Designing a minibinder against dCTP deaminase

A phenylalanine on one strand of the target, dCTP deaminase, was the landmark of this site, with two helices of a 79-residue minibinder gathered around it. All structures and binding outcomes here came from a computational model judging predicted interfaces, and none was measured.

Target sequence: MSVLSRDEILKSLASGEIKITPGYEEKSIGAASIDLTLSNEFRVFKKRDNNDTIIVSESINYQDFSDFSLLKEGERFILEPGHMCLGITEETIELSPKLCGLLEGRSRFARMGLFVHISAGFMNPGIKNRQVLEIFNASSNRLELVPGTKICQFVFMELKGTAVYHGRFENNKL

Starting binder: SNEELAAVFENIAKIFQQKADESTNPEWKRELERFAKQFKGFAQRFAEAKSDEEGDPIFAEADAVLRDAERFLMFIQSQ

In silico complex, binder last:
Amino acid sequence: MSVLSRDEILKSLASGEIKITPGYEEKSIGAASIDLTLSNEFRVFKKRDNNDTIIVSESINYQDFSDFSLLKEGERFILEPGHMCLGITEETIELSPKLCGLLEGRSRFARMGLFVHISAGFMNPGIKNRQVLEIFNASSNRLELVPGTKICQFVFMELKGTAVYHGRFENNKL
Amino acid sequence: SNEELAAVFENIAKIFQQKADESTNPEWKRELERFAKQFKGFAQRFAEAKSDEEGDPIFAEADAVLRDAERFLMFIQSQ
């Protein structure tokens, strides 16, 4: 399994084997990864203080337990201590059948008590989607989440062979 | 640093213990207390780690447990 270096990421962007919409900044490409950006779209989990019954099934949808929040320019999302929210990357990543990837939160935020997890960290070949982020404030402080922050990093890997993912989630949204 | 991570996981343990104290469901309370105990253990292991090489595998394990704990919180909220 081969991880793409900076030069190989750049080659893949030039060839169209990696497509990033709406775009990327060259400074976001590290030695073997690219940083992805927190968008202005969030979901807040509802406060549970009633007797609602929720049916757990394969079709369970987090939208039933959360409220959508779209931030206006300049607004910040306030995440209280011990609370979770969902975010989503600004970038849509499209991978050729030769590539897959891993997406993970940046360790520097974990040291300040902000944990960013991805529901499925492995990115299948041939995907075209944005990435949903599970964000937890493990600090004692209120945290302000700023749209535009480089919140996670994507590592590209070559498959041995080719494949195309045909899953039920071809285009993630909150 | 490992010292910073020890403080972070000590606080996570307190968060989960507080959530356990607030829970009226005895099974949920037990699971939340189990998570709190695990996070307190990780905080102690970070405090004892002398280098990044010792701390990095502890962090990987602790992060995985935190991911499970967060999903348990989402499960509780879905009930």

That phenylalanine, target F115, met binder V8, F9 and I12 from helix 1 and F59 and L66 from helix 3. Helix 3 continued across target H117, F136 and M84, and the binder's tail reached target F45 and F65. Each trial changed the current lead, initially this starting binder.

1. E70M replaced a helix 3 glutamate that lay against target M84 and F136, hydrogen-bonded to H117 and sat near the negative E134. Grafting it onto the binder improved the predicted grip, and it was kept. Methionine packed against target M84, E134 and F136. Relieving charge repulsion in a largely nonpolar patch probably outweighed the lost hydrogen bond.

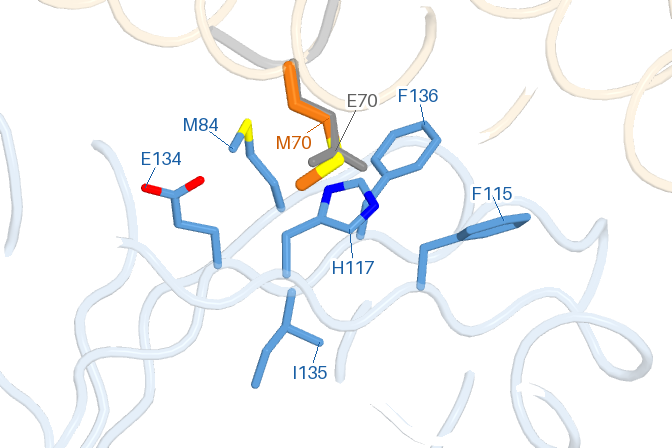
E70M, with the old side chain gray, the new one orange, and target residues including M84, H117, E134 and F136 blue. In every panel, a dashed line is a polar contact in that particular model; a bond that most other predictions lack is treated as absent in the text.

2. L5F and F9Y altered helix 1 residues resting on target R111 and F115, respectively. With both in place, the current lead was roughly matched as a predicted binder, and neither was kept. F5 additionally reached target A110, while Y9 stayed on F115. The larger side chains seemed tolerated without adding much.

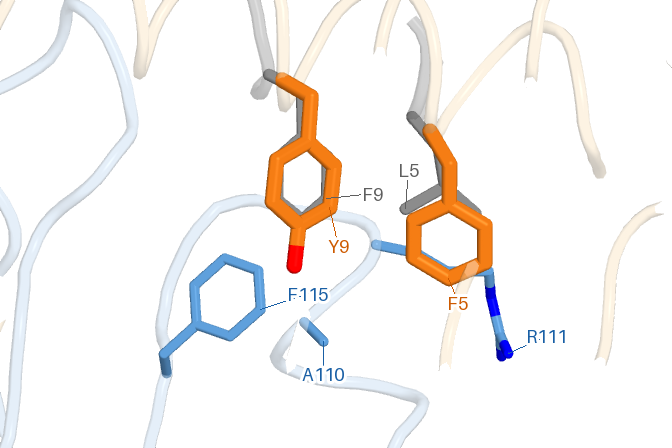
L5F and F9Y beside target A110, R111 and F115.

3. N11D and F75A came together. In helix 1, N11 had hydrogen-bonded to target S140 and the backbone of A138 and S139; F75, in helix 3, had no steady contact. Under these changes the modelled interface became weaker, and both were dropped. D11 only grazed target A138 and S140. Aspartate lacks asparagine's hydrogen-bond donor, a plausible cause, although F75A may have contributed.

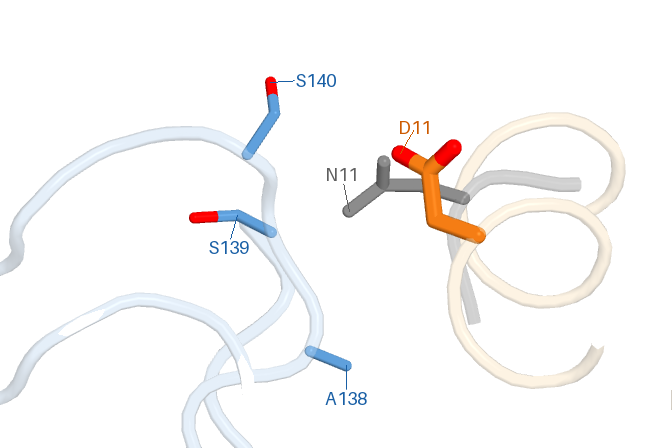
N11D beside target A138, S139 and S140.

4. I76V shortened a helix 3 residue with no steady target contact. Predicted affinity held about steady, and the current lead stayed. Valine also made no lasting contact. Elsewhere, binder S78 gained a backbone hydrogen bond with target R48 while binder L73 left target M84, shifts that may have cancelled.

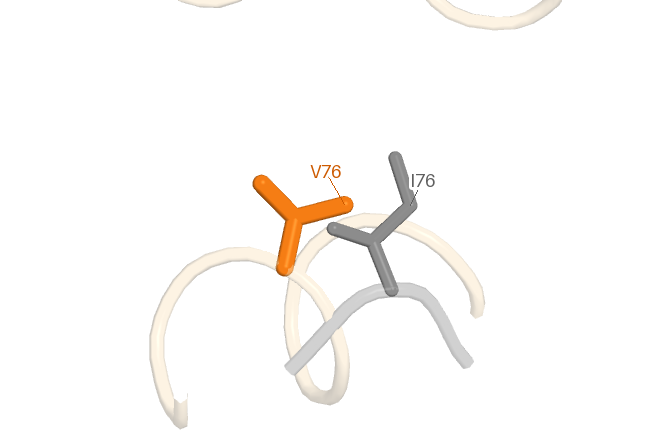
I76V, with no target residue near enough to draw.

5. V8F enlarged a helix 1 valine nestled against target G113 and F115. It was predicted to impair binding severely and was discarded. The variant could not be placed reliably on the target. A phenyl ring probably needed more room than this spot offered.

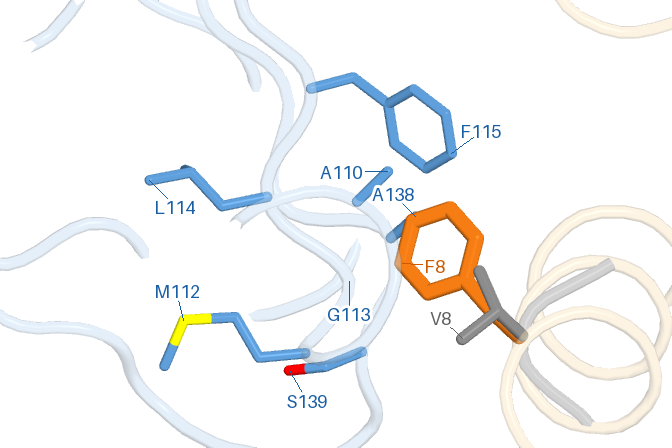
V8F laid onto the earlier design's pose, near target G113, F115 and A138.

6. V8I changed the same valine, beside target G113 and F115, while P57F changed a helix 3 proline without steady contacts. The pair left predicted affinity much as it was and was not adopted. I8 kept both contacts and added target R111; F57 gained none. Position 8 apparently accepted one extra carbon, though not a ring.

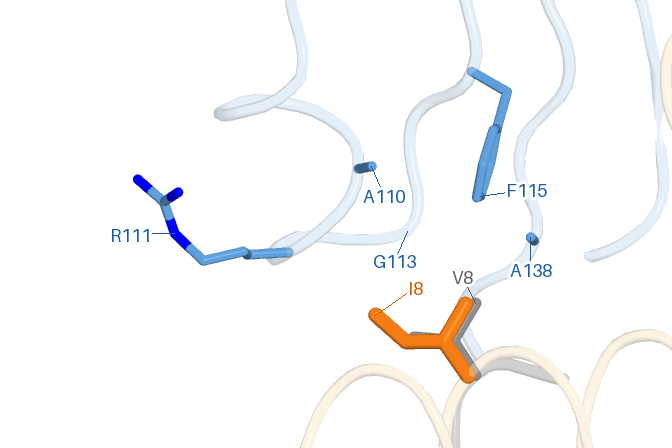
V8I near target R111, G113 and F115.

7. W28F changed a helix 2 residue with no steady contact, and S78M a tail residue lying on target F65. Grafting them on tightened the predicted grip, and both were carried forward. M78 packed against target I60, while F28 still had no steady partner. Binder T24 reached target N50, as binder L5 and V8 left target R111 and G113, respectively. Methionine's nonpolar contact may have helped, but neither change was tested alone.

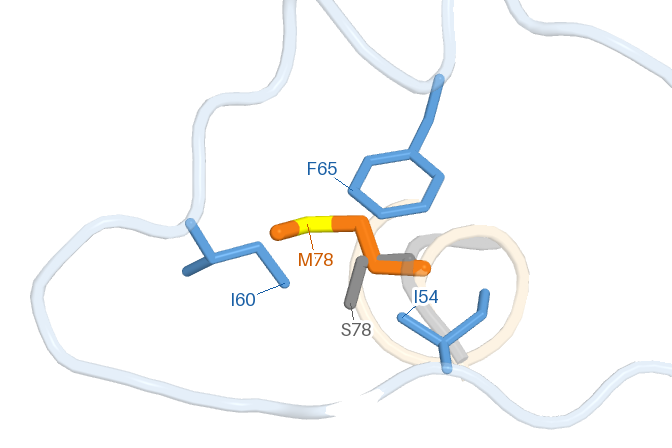
S78M among target I54, I60 and F65.

8. I76V was tried on this new background, where I76 still lacked a steady contact. The current lead was the better predicted binder and stayed. Valine found no partner; binder T24 lost target N50, while binder L5 and V8 regained target R111 and G113. These mixed shifts did not clearly explain the decline.

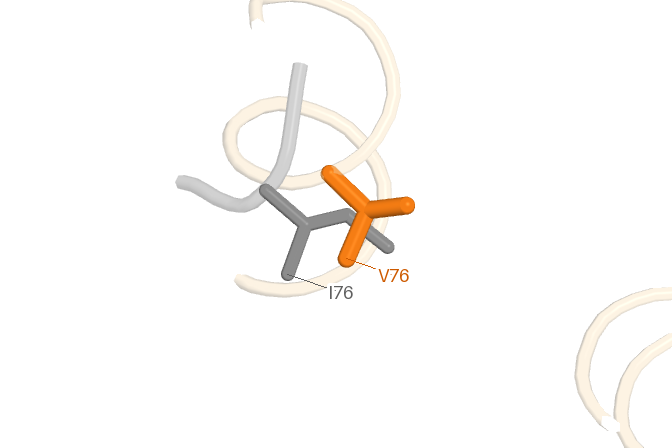
I76V in helix 3, with no target residue within drawing distance.

9. I12W replaced a helix 1 isoleucine seated against target F115 and A138. Under this change the computed interface became far weaker, so isoleucine was retained. No dependable binding arrangement emerged. Tryptophan was probably too bulky to let the helix settle.

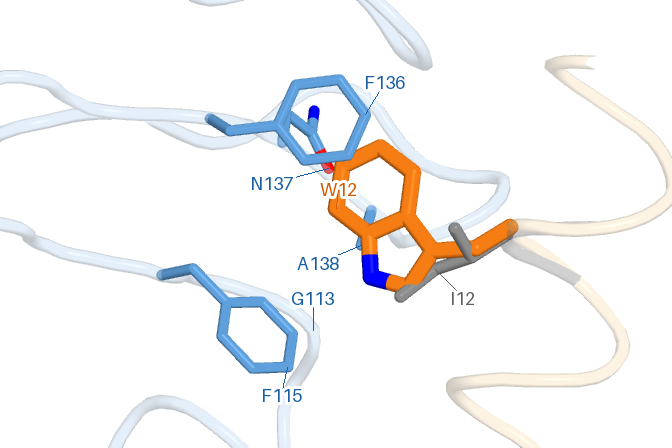
I12W laid onto the earlier design's pose, near target F115, F136 and A138.

10. R67K and Q79N were paired. R67, in helix 3, had lain on target H117 and hydrogen-bonded to the I118 backbone; the binder's terminal Q79 only brushed target I54 and V56. Through these changes predicted affinity rose, and both joined the current lead. K67 kept arginine's contacts and added a hydrogen bond to the target S119 backbone. N79 met target F45 and H83 and hydrogen-bonded to the M84 backbone. Binder F28 and F75 also engaged target I54 and I60, and binder L5 regained target R111. Either new backbone bond could have helped anchor the binder.

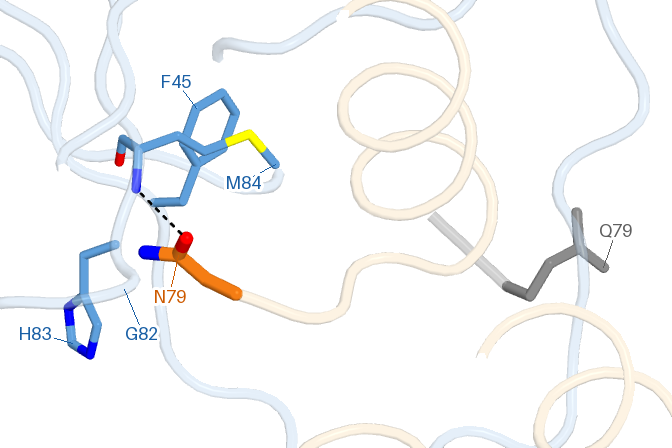
Q79N near target F45, H83 and M84, with the old binder laid onto the new pose.

11. L5M changed the helix 1 leucine on target A110 and R111, and R71H the helix 3 arginine salt-bridged to target E134. Together they made little difference to predicted binding and were not kept. M5 held the same contacts, and H71 hydrogen-bonded to target E134, perhaps compensating for the salt bridge.

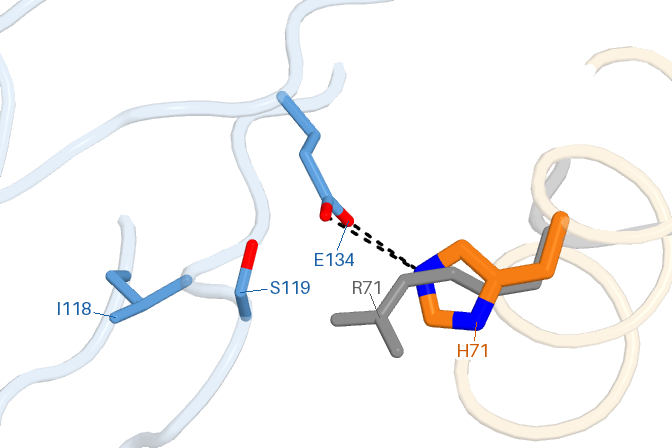
R71H beside target I118, S119 and E134.

12. I76V returned, with I76 now lightly touching target N51, T53 and I54. It sharply weakened predicted affinity and was rejected. Valine had no steady contact, and binder K19, F28 and F75 lost target G82, I54 and I60, respectively, although other contacts formed. Isoleucine may have mattered more as its surroundings changed, which would fit the increasing cost of the same substitution.

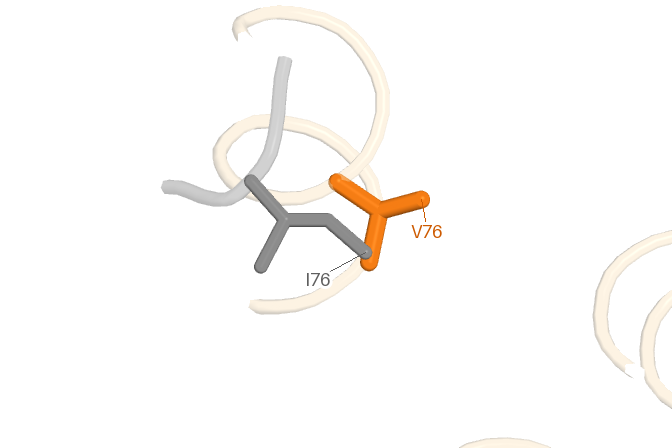
I76V, with the old binder laid onto the new pose and no target residue close enough to show.

13. M70F changed the helix 3 methionine on target M84, E134 and F136, and Q77A the tail glutamine on target R48, I55 and F65. Grafting them on greatly loosened the predicted grip, and neither survived. F70 kept target F136 but traded M84 and E134 for F115 and H117; A77 merely skimmed target K46 and R48. Binder K67 also lost its bond to target S119. An ill-fitting ring, lost tail packing or both could have been responsible.

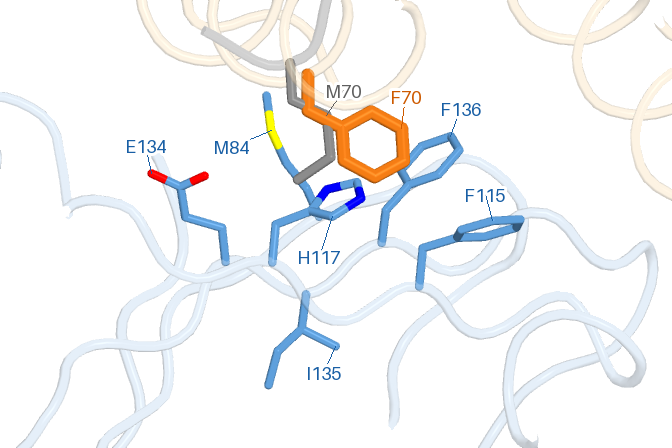
M70F among target M84, F115, H117, E134 and F136.

14. L66P replaced a helix 3 leucine covering target F115, H117 and F136, while Q77N shortened the glutamine on target R48, I55 and F65. The current lead remained by far the better predicted binder. The variant had no trustworthy placement. Proline probably disrupted the helix at the heart of the interface, though its effect was not separated from that of Q77N.

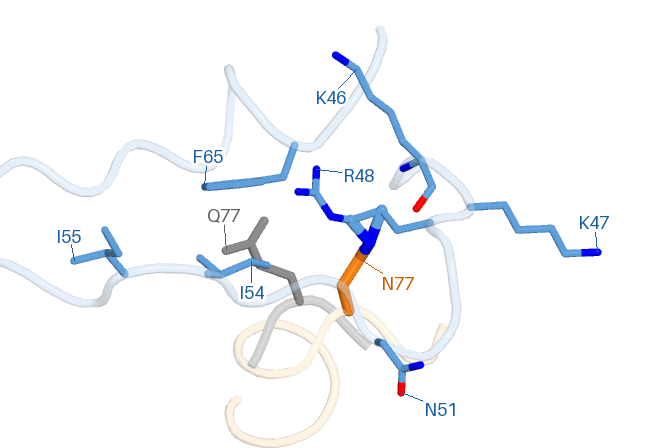
Q77N near target R48, I55 and F65.

15. M74Y changed a helix 3 methionine on target F45 and M84. N79I replaced the terminal asparagine that touched target F45 and H83 and bonded to the M84 backbone. Under the pair, the modelled interface became weaker, and both were dropped. Y74 kept target F45, left M84, reached I60, Y62 and F65, and hydrogen-bonded to the N61 backbone. I79 lay on target F45 and M84 without a hydrogen bond, and binder K19 lost its bond to target G82. The added contacts apparently did not repay the losses.

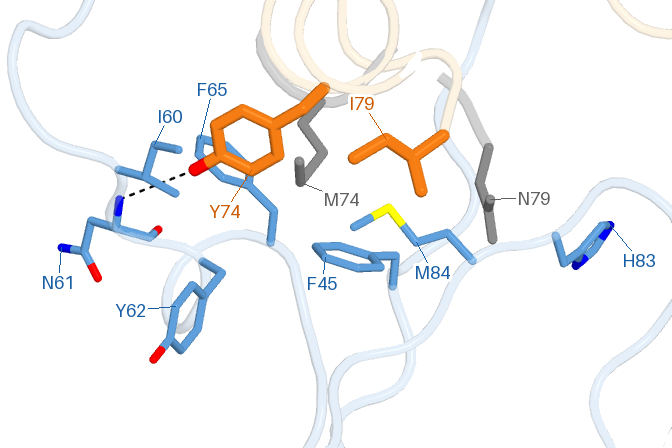
M74Y and N79I with target F45, I60, N61, Y62, F65, H83 and M84.

16. L5M, now alone, replaced the leucine against target A110 and R111. Predicted affinity held roughly level, and leucine stayed. Methionine touched the same two residues, suggesting that this position accepted various nonpolar side chains.

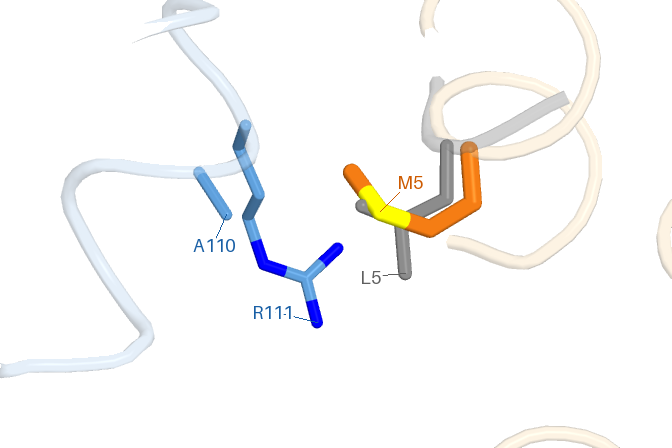
L5M beside target A110 and R111.

The best design overall came from trial 10 and carried W28F, R67K, E70M, S78M and Q79N. Its interface was confidently modelled, and it was predicted to bind far better than the starting binder.

Final binder: SNEELAAVFENIAKIFQQKADESTNPEFKRELERFAKQFKGFAQRFAEAKSDEEGDPIFAEADAVLKDAMRFLMFIQMN

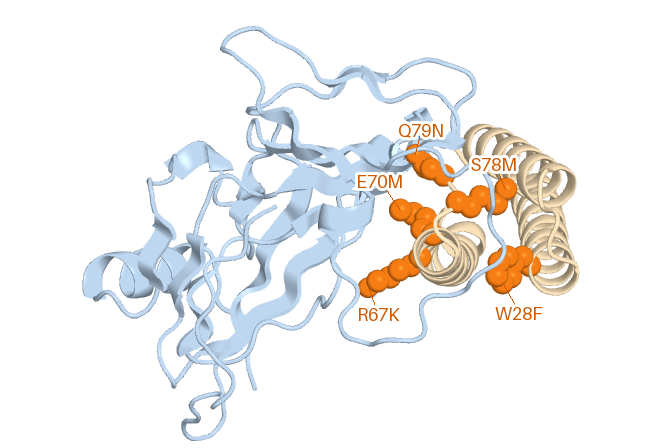
The final complex, with the target pale blue, the binder pale orange and side chains that differ from the start as orange spheres.

Against this target, the predictions favored a closely fitted nonpolar core, with binder V8, F9, I12, F59 and L66 around target F115. Position 8 took valine or isoleucine, while position 5 was more permissive. The clearest single gain was methionine in place of glutamate at binder position 70, beside target M84, E134 and F136, with binder M74 continuing the patch toward target F45.

Around that core, the favored design used polar side chains: binder N11, K19, K67 and N79 bonded to target backbone, binder D63 to target H117, and binder R71 to target E134, where histidine also seemed acceptable. Binder F28, I76, Q77 and M78 completed the favored arrangement, although only I76 was tested alone.

The predictions argued against large rings at binder positions 8 and 12, negative charge facing target E134, and shortening binder I76 in the later leads. On the less certain evidence of paired changes, they also discouraged proline at 66, aromatic rings at 70 and 74, trimming Q77, and removing the side-chain hydrogen-bond donors at 11 and 79.